# Reading the interface between a minibinder and a dioxygenase subunit

The target is the beta subunit of an aromatic-ring-hydroxylating dioxygenase from Bacillaceae: MEYVKTKRQQIEKFLIKEAALLDQDLLNDWLDLFTDELIYWIPSGSSDINPMKHVSIIYDDRIRLEERVKRLQSGLAYGQEPKSKTCHLITNIEVDTDENEKIVVFSNFLIVELRRSIQTIYSGRNEHHLVHIGDDLKIQYKKIDLLNKNEYIGNLSFIL

The starting design is a minibinder of 73 residues: MTPEEKRVKKMQKFINDLQLYVEGQMPPEEVKKEFEKNAKKLEKFKKAEPELYKGYLELLEQIYQAYLKDVSQ

Predicted complex (target, then binder):
Amino acid sequence: MEYVKTKRQQIEKFLIKEAALLDQDLLNDWLDLFTDELIYWIPSGSSDINPMKHVSIIYDDRIRLEERVKRLQSGLAYGQEPKSKTCHLITNIEVDTDENEKIVVFSNFLIVELRRSIQTIYSGRNEHHLVHIGDDLKIQYKKIDLLNKNEYIGNLSFIL
Amino acid sequence: MTPEEKRVKKMQKFINDLQLYVEGQMPPEEVKKEFEKNAKKLEKFKKAEPELYKGYLELLEQIYQAYLKDVSQ
Repeated sequence: MEYVKTKRQQIEKFLIKEAALLDQDLLNDWLDLFTDELIYWIPSGSSDINPMKHVSIIYDDRIRLEERVKRLQSGLAYGQEPKSKTCHLITNIEVDTDENEKIVVFSNFLIVELRRSIQTIYSGRNEHHLVHIGDDLKIQYKKIDLLNKNEYIGNLSFIL
Repeated sequence: MTPEEKRVKKMQKFINDLQLYVEGQMPPEEVKKEFEKNAKKLEKFKKAEPELYKGYLELLEQIYQAYLKDVSQ
């Protein structure tokens, strides 16, 4: 059995699992896919080079991402809007691995959001940095490079 | 962390604070107050770092305007 083929299949299954957790609104299970220290980054058009020198749409560590998940799960605001339903499609997967078993994965995404009977499409490119913890893959870093990042994408009621 | 990186981190926090109000579906008057408060924070850097401050305000404004459009529908 070739390790490269098995690793590729494991990574593809992992991305499918992530998409399924997000689409099933299992956000705490989704958070468990991350290492203890994480970066979750959605750059703006001006920040796509260095998030430490320009503001981003989102640039979260674990504390902030957990707070965002908690807010999306609360459902307690007056005039509560219906939650978004989503379908995450992940394709064009490119895997790059170095000798230290750091795994960098690029993929294209297309997400259909249904909210208030309106379907909205979000697209772009993901970059995942994955590490092994035991037999499990964990996300250390996720960058979501939106196709329309030069134009604000609206305020999201779901996780990209 | 450099002083510049600390300022970006603070601006990022205030952006996230406004996102909290919008994501929480707060009434428009409360969101307006939060937007105005966060837009005034860090004004002391307007002259020293005008492009960074401009980017900060533009993102806050975009969040607020998207919220207003959403609630008008």

The site on the target includes a loop around Met52, a strand from Ile57 to Asp60, a helix bearing Arg64, Arg68 and Arg71, and a loop containing Tyr152 and Asn155. The binder meets it mainly with helices 1 and 3.

Every structure here, and every gain, loss or tie, is a computational estimate and not a measurement. Each candidate makes one substitution in the template, the best design so far, and is compared with it.

## Around the target's Met52 loop

Does Met1→Trp, at the binder's N terminus, give tighter predicted binding than the starting design?

Result: No, it is predicted to bind far less tightly. Both side chains touch target Met52, so the larger ring finds no new partner. Elsewhere, binder Ile15 leaves target Val55 and binder Ile63 loses its backbone hydrogen bond to target Asn155, which may account for the drop.

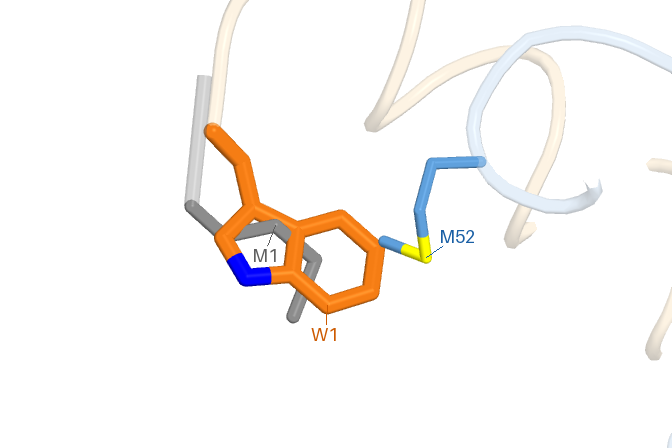
Met1→Trp, with the old side chain in gray, the new one in orange and target Met52 in blue. Dashes in these pictures mark polar contacts in a single prediction; some don't hold up in repeat predictions, and the text doesn't count them.

Could Leu52→Pro, in helix 3, cost the binder some of its grip?

Result: Yes, the modelled grip loosens sharply. Leucine only grazes target Lys53 and His54, and proline makes no lasting contact. Proline lacks the amide hydrogen that a helix relies on, so it may distort helix 3. That would fit the loss of binder Asp70's distant salt bridge to target Arg115.

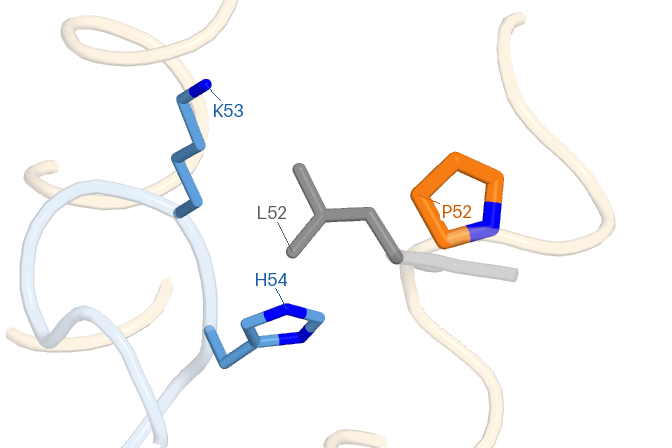
Leu52→Pro beside target Lys53 and His54.

## Helix 1 and the loop that follows

Does Asn16→Tyr, in helix 1, affect how the binder holds the target?

Result: It seems to: predicted binding improves. Asparagine simply rests against target Arg64, whereas tyrosine lies against both Arg64 and Arg68 and hydrogen-bonds to the Arg64 backbone. An aromatic ring suits the flat, charged ends of arginines, a plausible source of the gain. This candidate becomes the template.

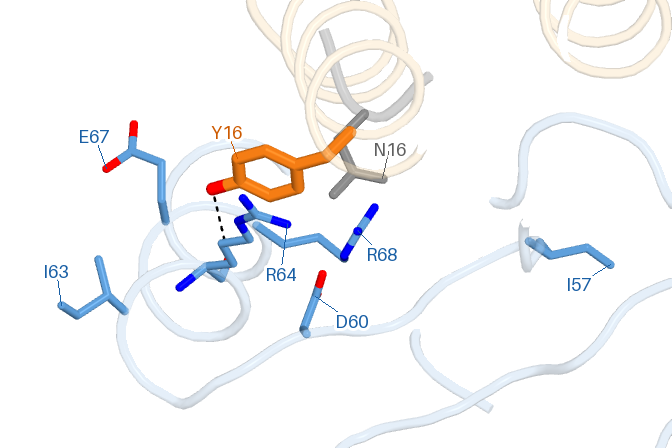
Asn16→Tyr among target residues including Arg64, Glu67 and Arg68.

Does Lys9→Leu, earlier in the same helix, confer improved recognition of the target?

Result: No, computed recognition is about the same. Lysine has no stable partner in this template, while leucine reaches target Met52. The added hydrophobic contact apparently counts for little, and Lys9 stays.

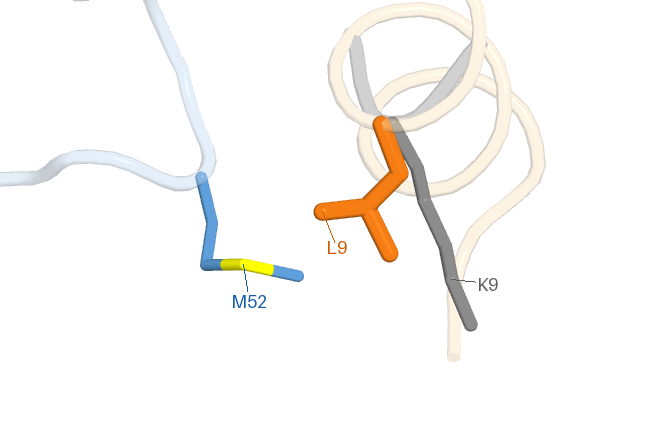
Lys9→Leu next to target Met52.

Does the Gln12→Tyr candidate bind more tightly than the template?

Result: No, about as tightly in the prediction. Glutamine hydrogen-bonds to the backbone of target Ser56. Tyrosine instead bonds to the target's Tyr59 backbone, Asp60 and Arg68. Binder Val8 and Met11 meanwhile lose contacts along the target's Met52 loop, so gains and losses may cancel. The template is unchanged.

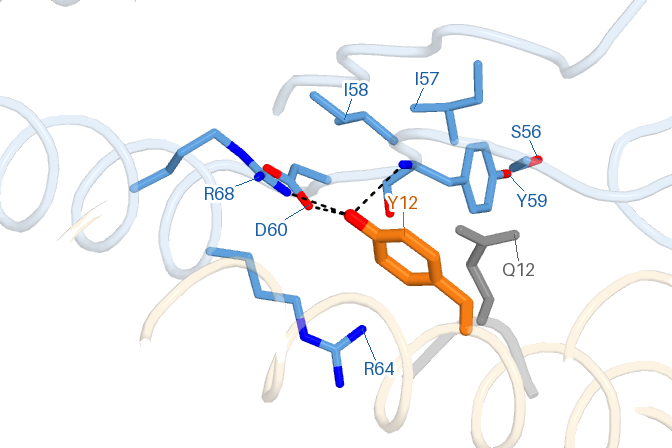
Gln12→Tyr with target Ser56 through Asp60, Arg64 and Arg68.

Could Gln12→Leu, at the same position, loosen the binder's hold?

Result: Yes, the predicted hold is far weaker. Leucine cannot make the side-chain hydrogen bond to target Ser56 and settles against target Met52. The binder shifts, and its Tyr16 takes over the Ser56 bond. Position 12 therefore seems to need a polar group to keep helix 1 in register.

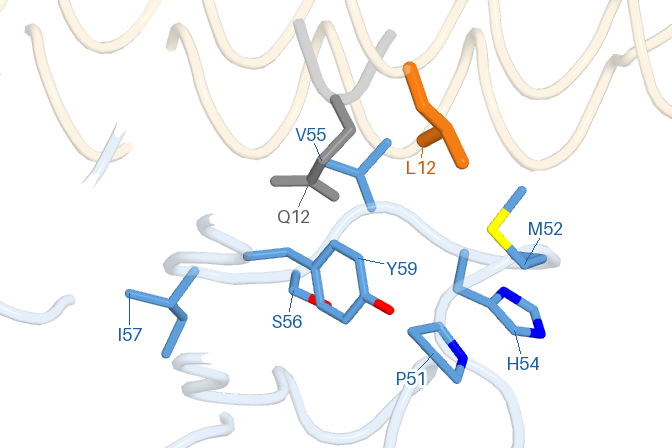
Gln12→Leu with target residues including Met52, Ser56 and Tyr59.

Does Gln25→Tyr, in the loop after helix 1, make a difference to binding?

Result: It doesn't appear to in the model. Glutamine brushes target Leu76 and Ala77, while tyrosine leans on the target's Leu76 and Tyr78 and hydrogen-bonds to its Gly75 backbone. The contacts do not explain why this closer fit brings no benefit. Gln25 remains.

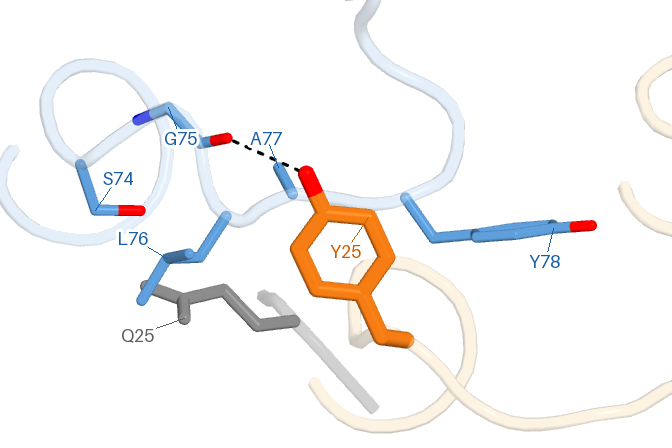
Gln25→Tyr alongside target Ser74 through Tyr78.

## Near the target's Tyr152 and Asn155

Does Tyr67→Asp, in helix 3, help the binder recognize the target?

Result: No, predicted recognition worsens greatly. Tyrosine only skims target Asn155, and aspartate has no steady partner. Yet the binder moves, and its Leu20 loses contact with target Glu67 and a backbone hydrogen bond to target Arg71. The ring may support the binder's own structure in a way that a small, charged group cannot.

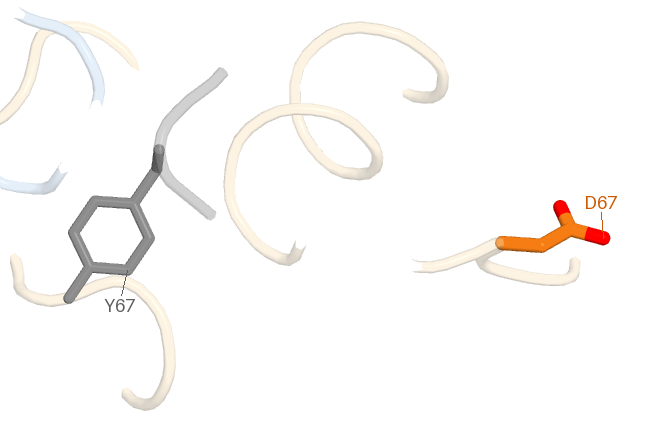
Tyr67→Asp, with the old binder laid onto the new pose and no target residue near enough to draw.

Does Gln62→Phe, also in helix 3, make for tighter binding?

Result: No, computed binding is much weaker. Phenylalanine keeps glutamine's contact with target Tyr152 and adds target Glu151. However, binder Val22 leaves target Asn155, and binder Glu23 loses its salt bridge to target Arg68. The bulkier side chain may gain its local contact at the expense of helix 1.

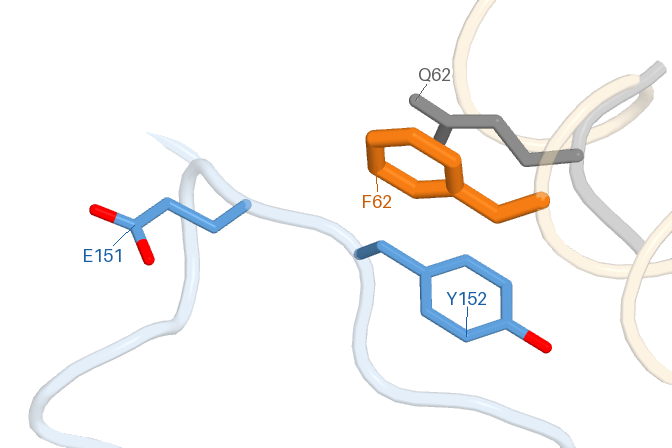
Gln62→Phe beside target Glu151 and Tyr152.

Could Val22→Gln, late in helix 1, cost the binder some grip?

Result: Yes, the modelled grip loosens a great deal. Valine sits against target Asn155, which the longer, polar glutamine hardly reaches. The neighbouring binder Glu23 again loses its salt bridge to target Arg68, suggesting that a compact, nonpolar residue helps seat this end of the helix.

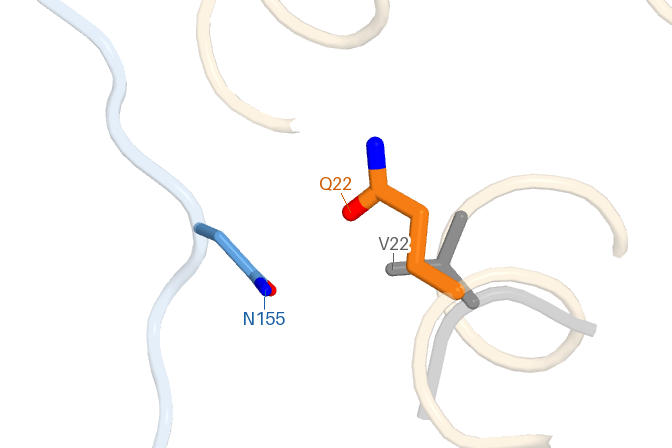
Val22→Gln near target Asn155.

## The target's arginine-rich helix and nearby strand

Does Tyr16→Arg alter how the binder engages the target?

Result: It seems to: predicted binding weakens severely. Arginine forms a salt bridge with target Asp60, but gives up tyrosine's hydrogen bond to the target's Arg64 backbone and brings positive charge close to Arg64 and Arg68. Repulsion probably helps outweigh the new pairing, and Tyr16 is retained.

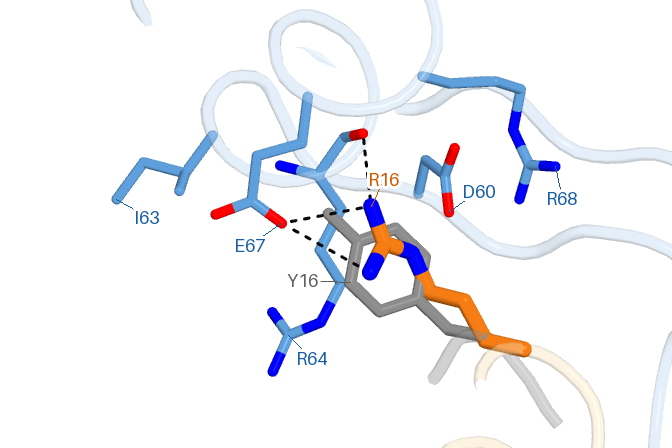
Tyr16→Arg among target residues including Asp60, Arg64 and Arg68.

Does Tyr56→Phe, which removes a hydroxyl from helix 3, improve recognition?

Result: No, modelled recognition is far worse. Phenylalanine settles onto target Val55, which tyrosine only brushes in this template. Farther away, binder Glu23 parts from target Arg68 and Leu72, losing its salt bridge. That loss may matter, though the local contacts do not show how the missing hydroxyl would cause it.

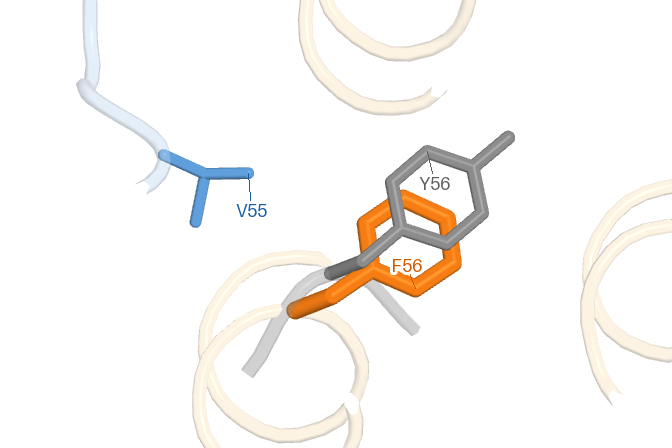
Tyr56→Phe next to target Val55.

Does the Gln12→Asn candidate bind more tightly than the template does?

Result: Yes, it is predicted to bind more tightly. Asparagine, shorter by one methylene, keeps the hydrogen bond to the target's Ser56 backbone and adds one to target Arg64. Binder Lys9 now meets target Met52 and binder Gln25 bonds to the target's Gly75 backbone, although binder Val8 and Met11 shed some contacts. The shorter amide appears to fit this polar spot better. This candidate becomes the template, carrying both Asn12 and Tyr16.

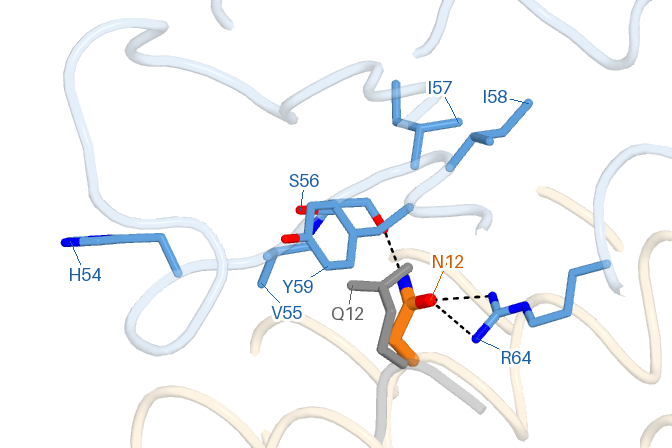
Gln12→Asn with target His54 through Tyr59 and Arg64.

## Along helix 3 and across to helix 1

Could Val71→Trp, near the end of helix 3, weaken the binder's grip?

Result: Yes, the predicted grip loosens. Valine has no regular contact with the target, whereas tryptophan reaches target Tyr78. However, binder Asn12 loses its hydrogen bond to target Arg64, and binder Glu23 lies less closely against target Arg68. A contact at the rim seems a poor exchange for these.

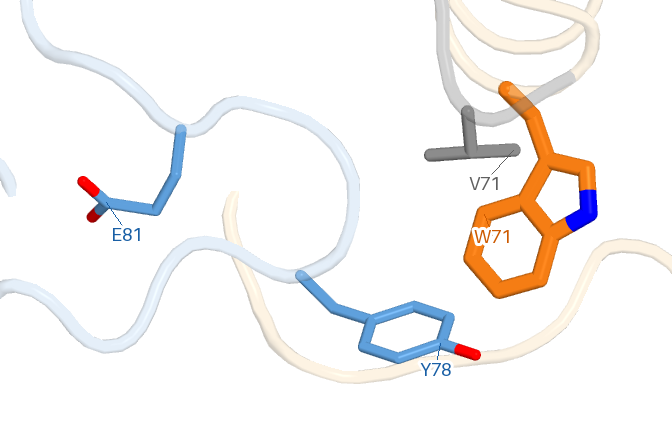
Val71→Trp near target Tyr78 and Glu81.

Does Leu52→Tyr have any effect on binding?

Result: It doesn't appear to, as computed binding is about level. Both side chains rest against target Lys53 and His54, and tyrosine adds a hydrogen bond to the Lys53 backbone. Taken with the proline candidate, this suggests that the position tolerates a larger side chain provided the helix is preserved. The template keeps Leu52.

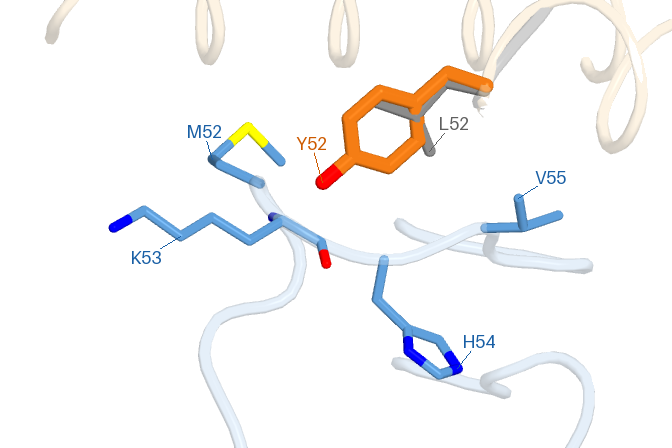
Leu52→Tyr beside target Met52 through Val55.

Does Lys54→Glu, a charge reversal in helix 3, confer better recognition?

Result: No, predicted recognition worsens. Neither residue stays in touch with the target, so direct contacts offer no explanation. Binder Asn12 loses its bond to target Arg64 and binder Leu20 leaves target Glu67, which points to an indirect effect on how the binder sits.

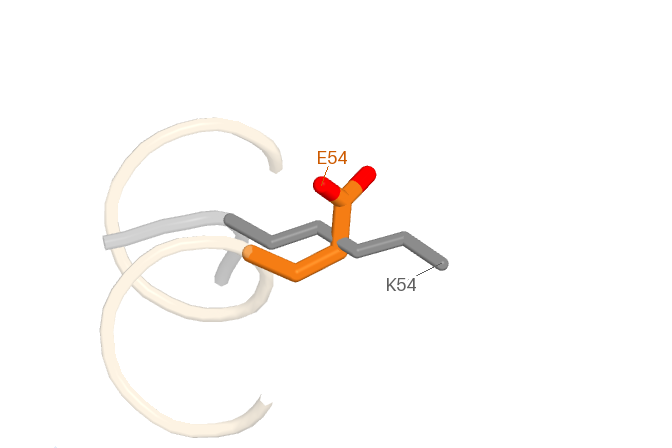
Lys54→Glu, with no target residue close enough to be shown.

Does Ala66→Tyr, farther along helix 3, bind the target more tightly than the template?

Result: No, far less tightly according to the model. Alanine lies just within reach of target Tyr152 and Asn155, while tyrosine spreads across that whole stretch. Binder Lys9, Asn12 and Glu23 all give up contacts, so the ring may act as a wedge that unsettles helix 1.

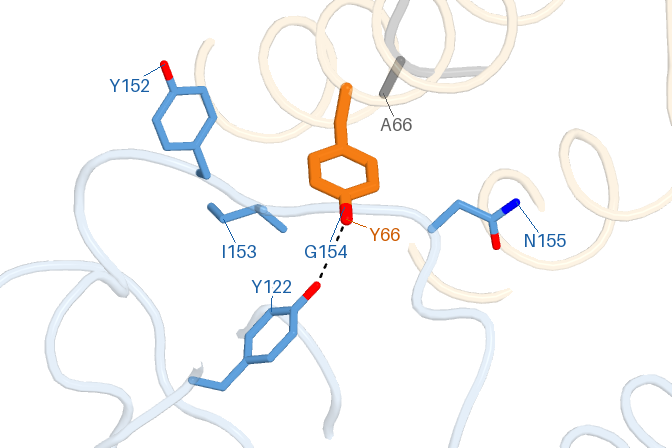
Ala66→Tyr with target Tyr122 and Tyr152 through Asn155.

Could Glu23→Asp, at the end of helix 1, cost the binder some of its hold?

Result: Yes, the computed hold loosens. Glutamate forms a salt bridge with target Arg68 and lies against target Leu72. Aspartate does neither, and hydrogen-bonds to target Gln80 instead. Since the charge is the same, the shorter reach is the likely cause.

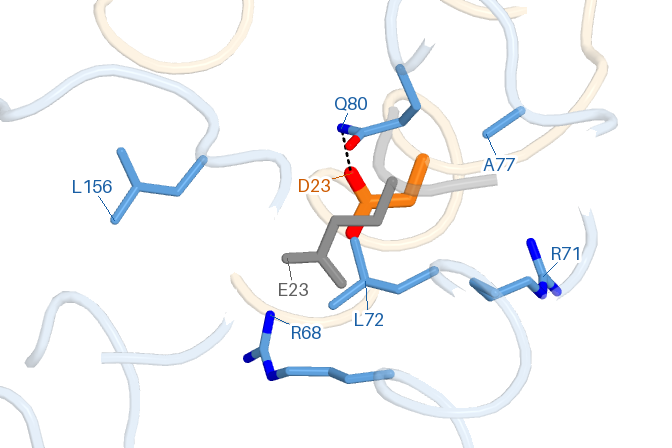
Glu23→Asp among target residues including Arg68, Leu72 and Gln80.

## The whole interface

The best design in the series is Gln12→Asn/Asn16→Tyr, which has a confidently modelled interface and is predicted to bind far better than the start.

Its sequence is: MTPEEKRVKKMNKFIYDLQLYVEGQMPPEEVKKEFEKNAKKLEKFKKAEPELYKGYLELLEQIYQAYLKDVSQ

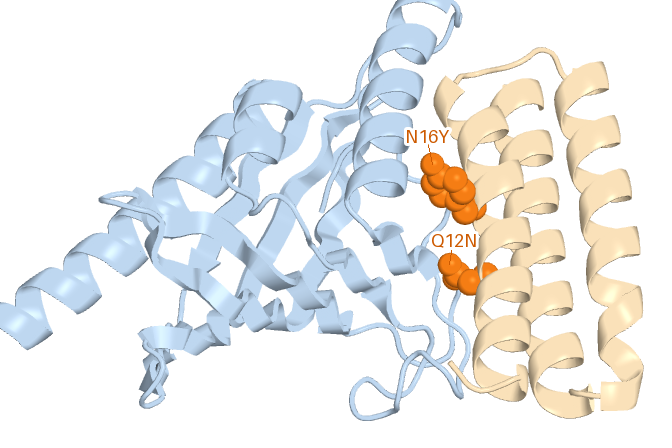
The final complex, with the target in pale blue, the binder in pale orange and the side chains that differ from the start as orange spheres.

The predictions favor a binder whose helix 1 complements the target's arginines and exposed backbone. Position 12 does best with a short amide that bonds to target Ser56 and Arg64, and position 16 with a neutral aromatic ring against target Arg64 and Arg68. Position 23 appears to need the length of glutamate to pair with Arg68, and position 22 prefers compact valine to glutamine beside target Asn155. Binder Gln19 and Leu20 add polar and nonpolar contacts on this face, though neither is varied here.

On helix 3, binder Leu59, Gln62 and Ile63 gather around target Tyr152, while binder Asp70 pairs with target Arg115 and Arg116. The predictions favor keeping tyrosine at binder positions 56 and 67, lysine at 54 and a small residue at 66, with either leucine or tyrosine at 52.

They disfavor proline within helix 3, positive charge at 16, a purely nonpolar side chain at 12, and large rings at 1, 62, 66 or 71. Extra contact at the edges brings no predicted gain in this series, and it often coincides with the loss of helix 1's bonds to target Arg64 or Arg68.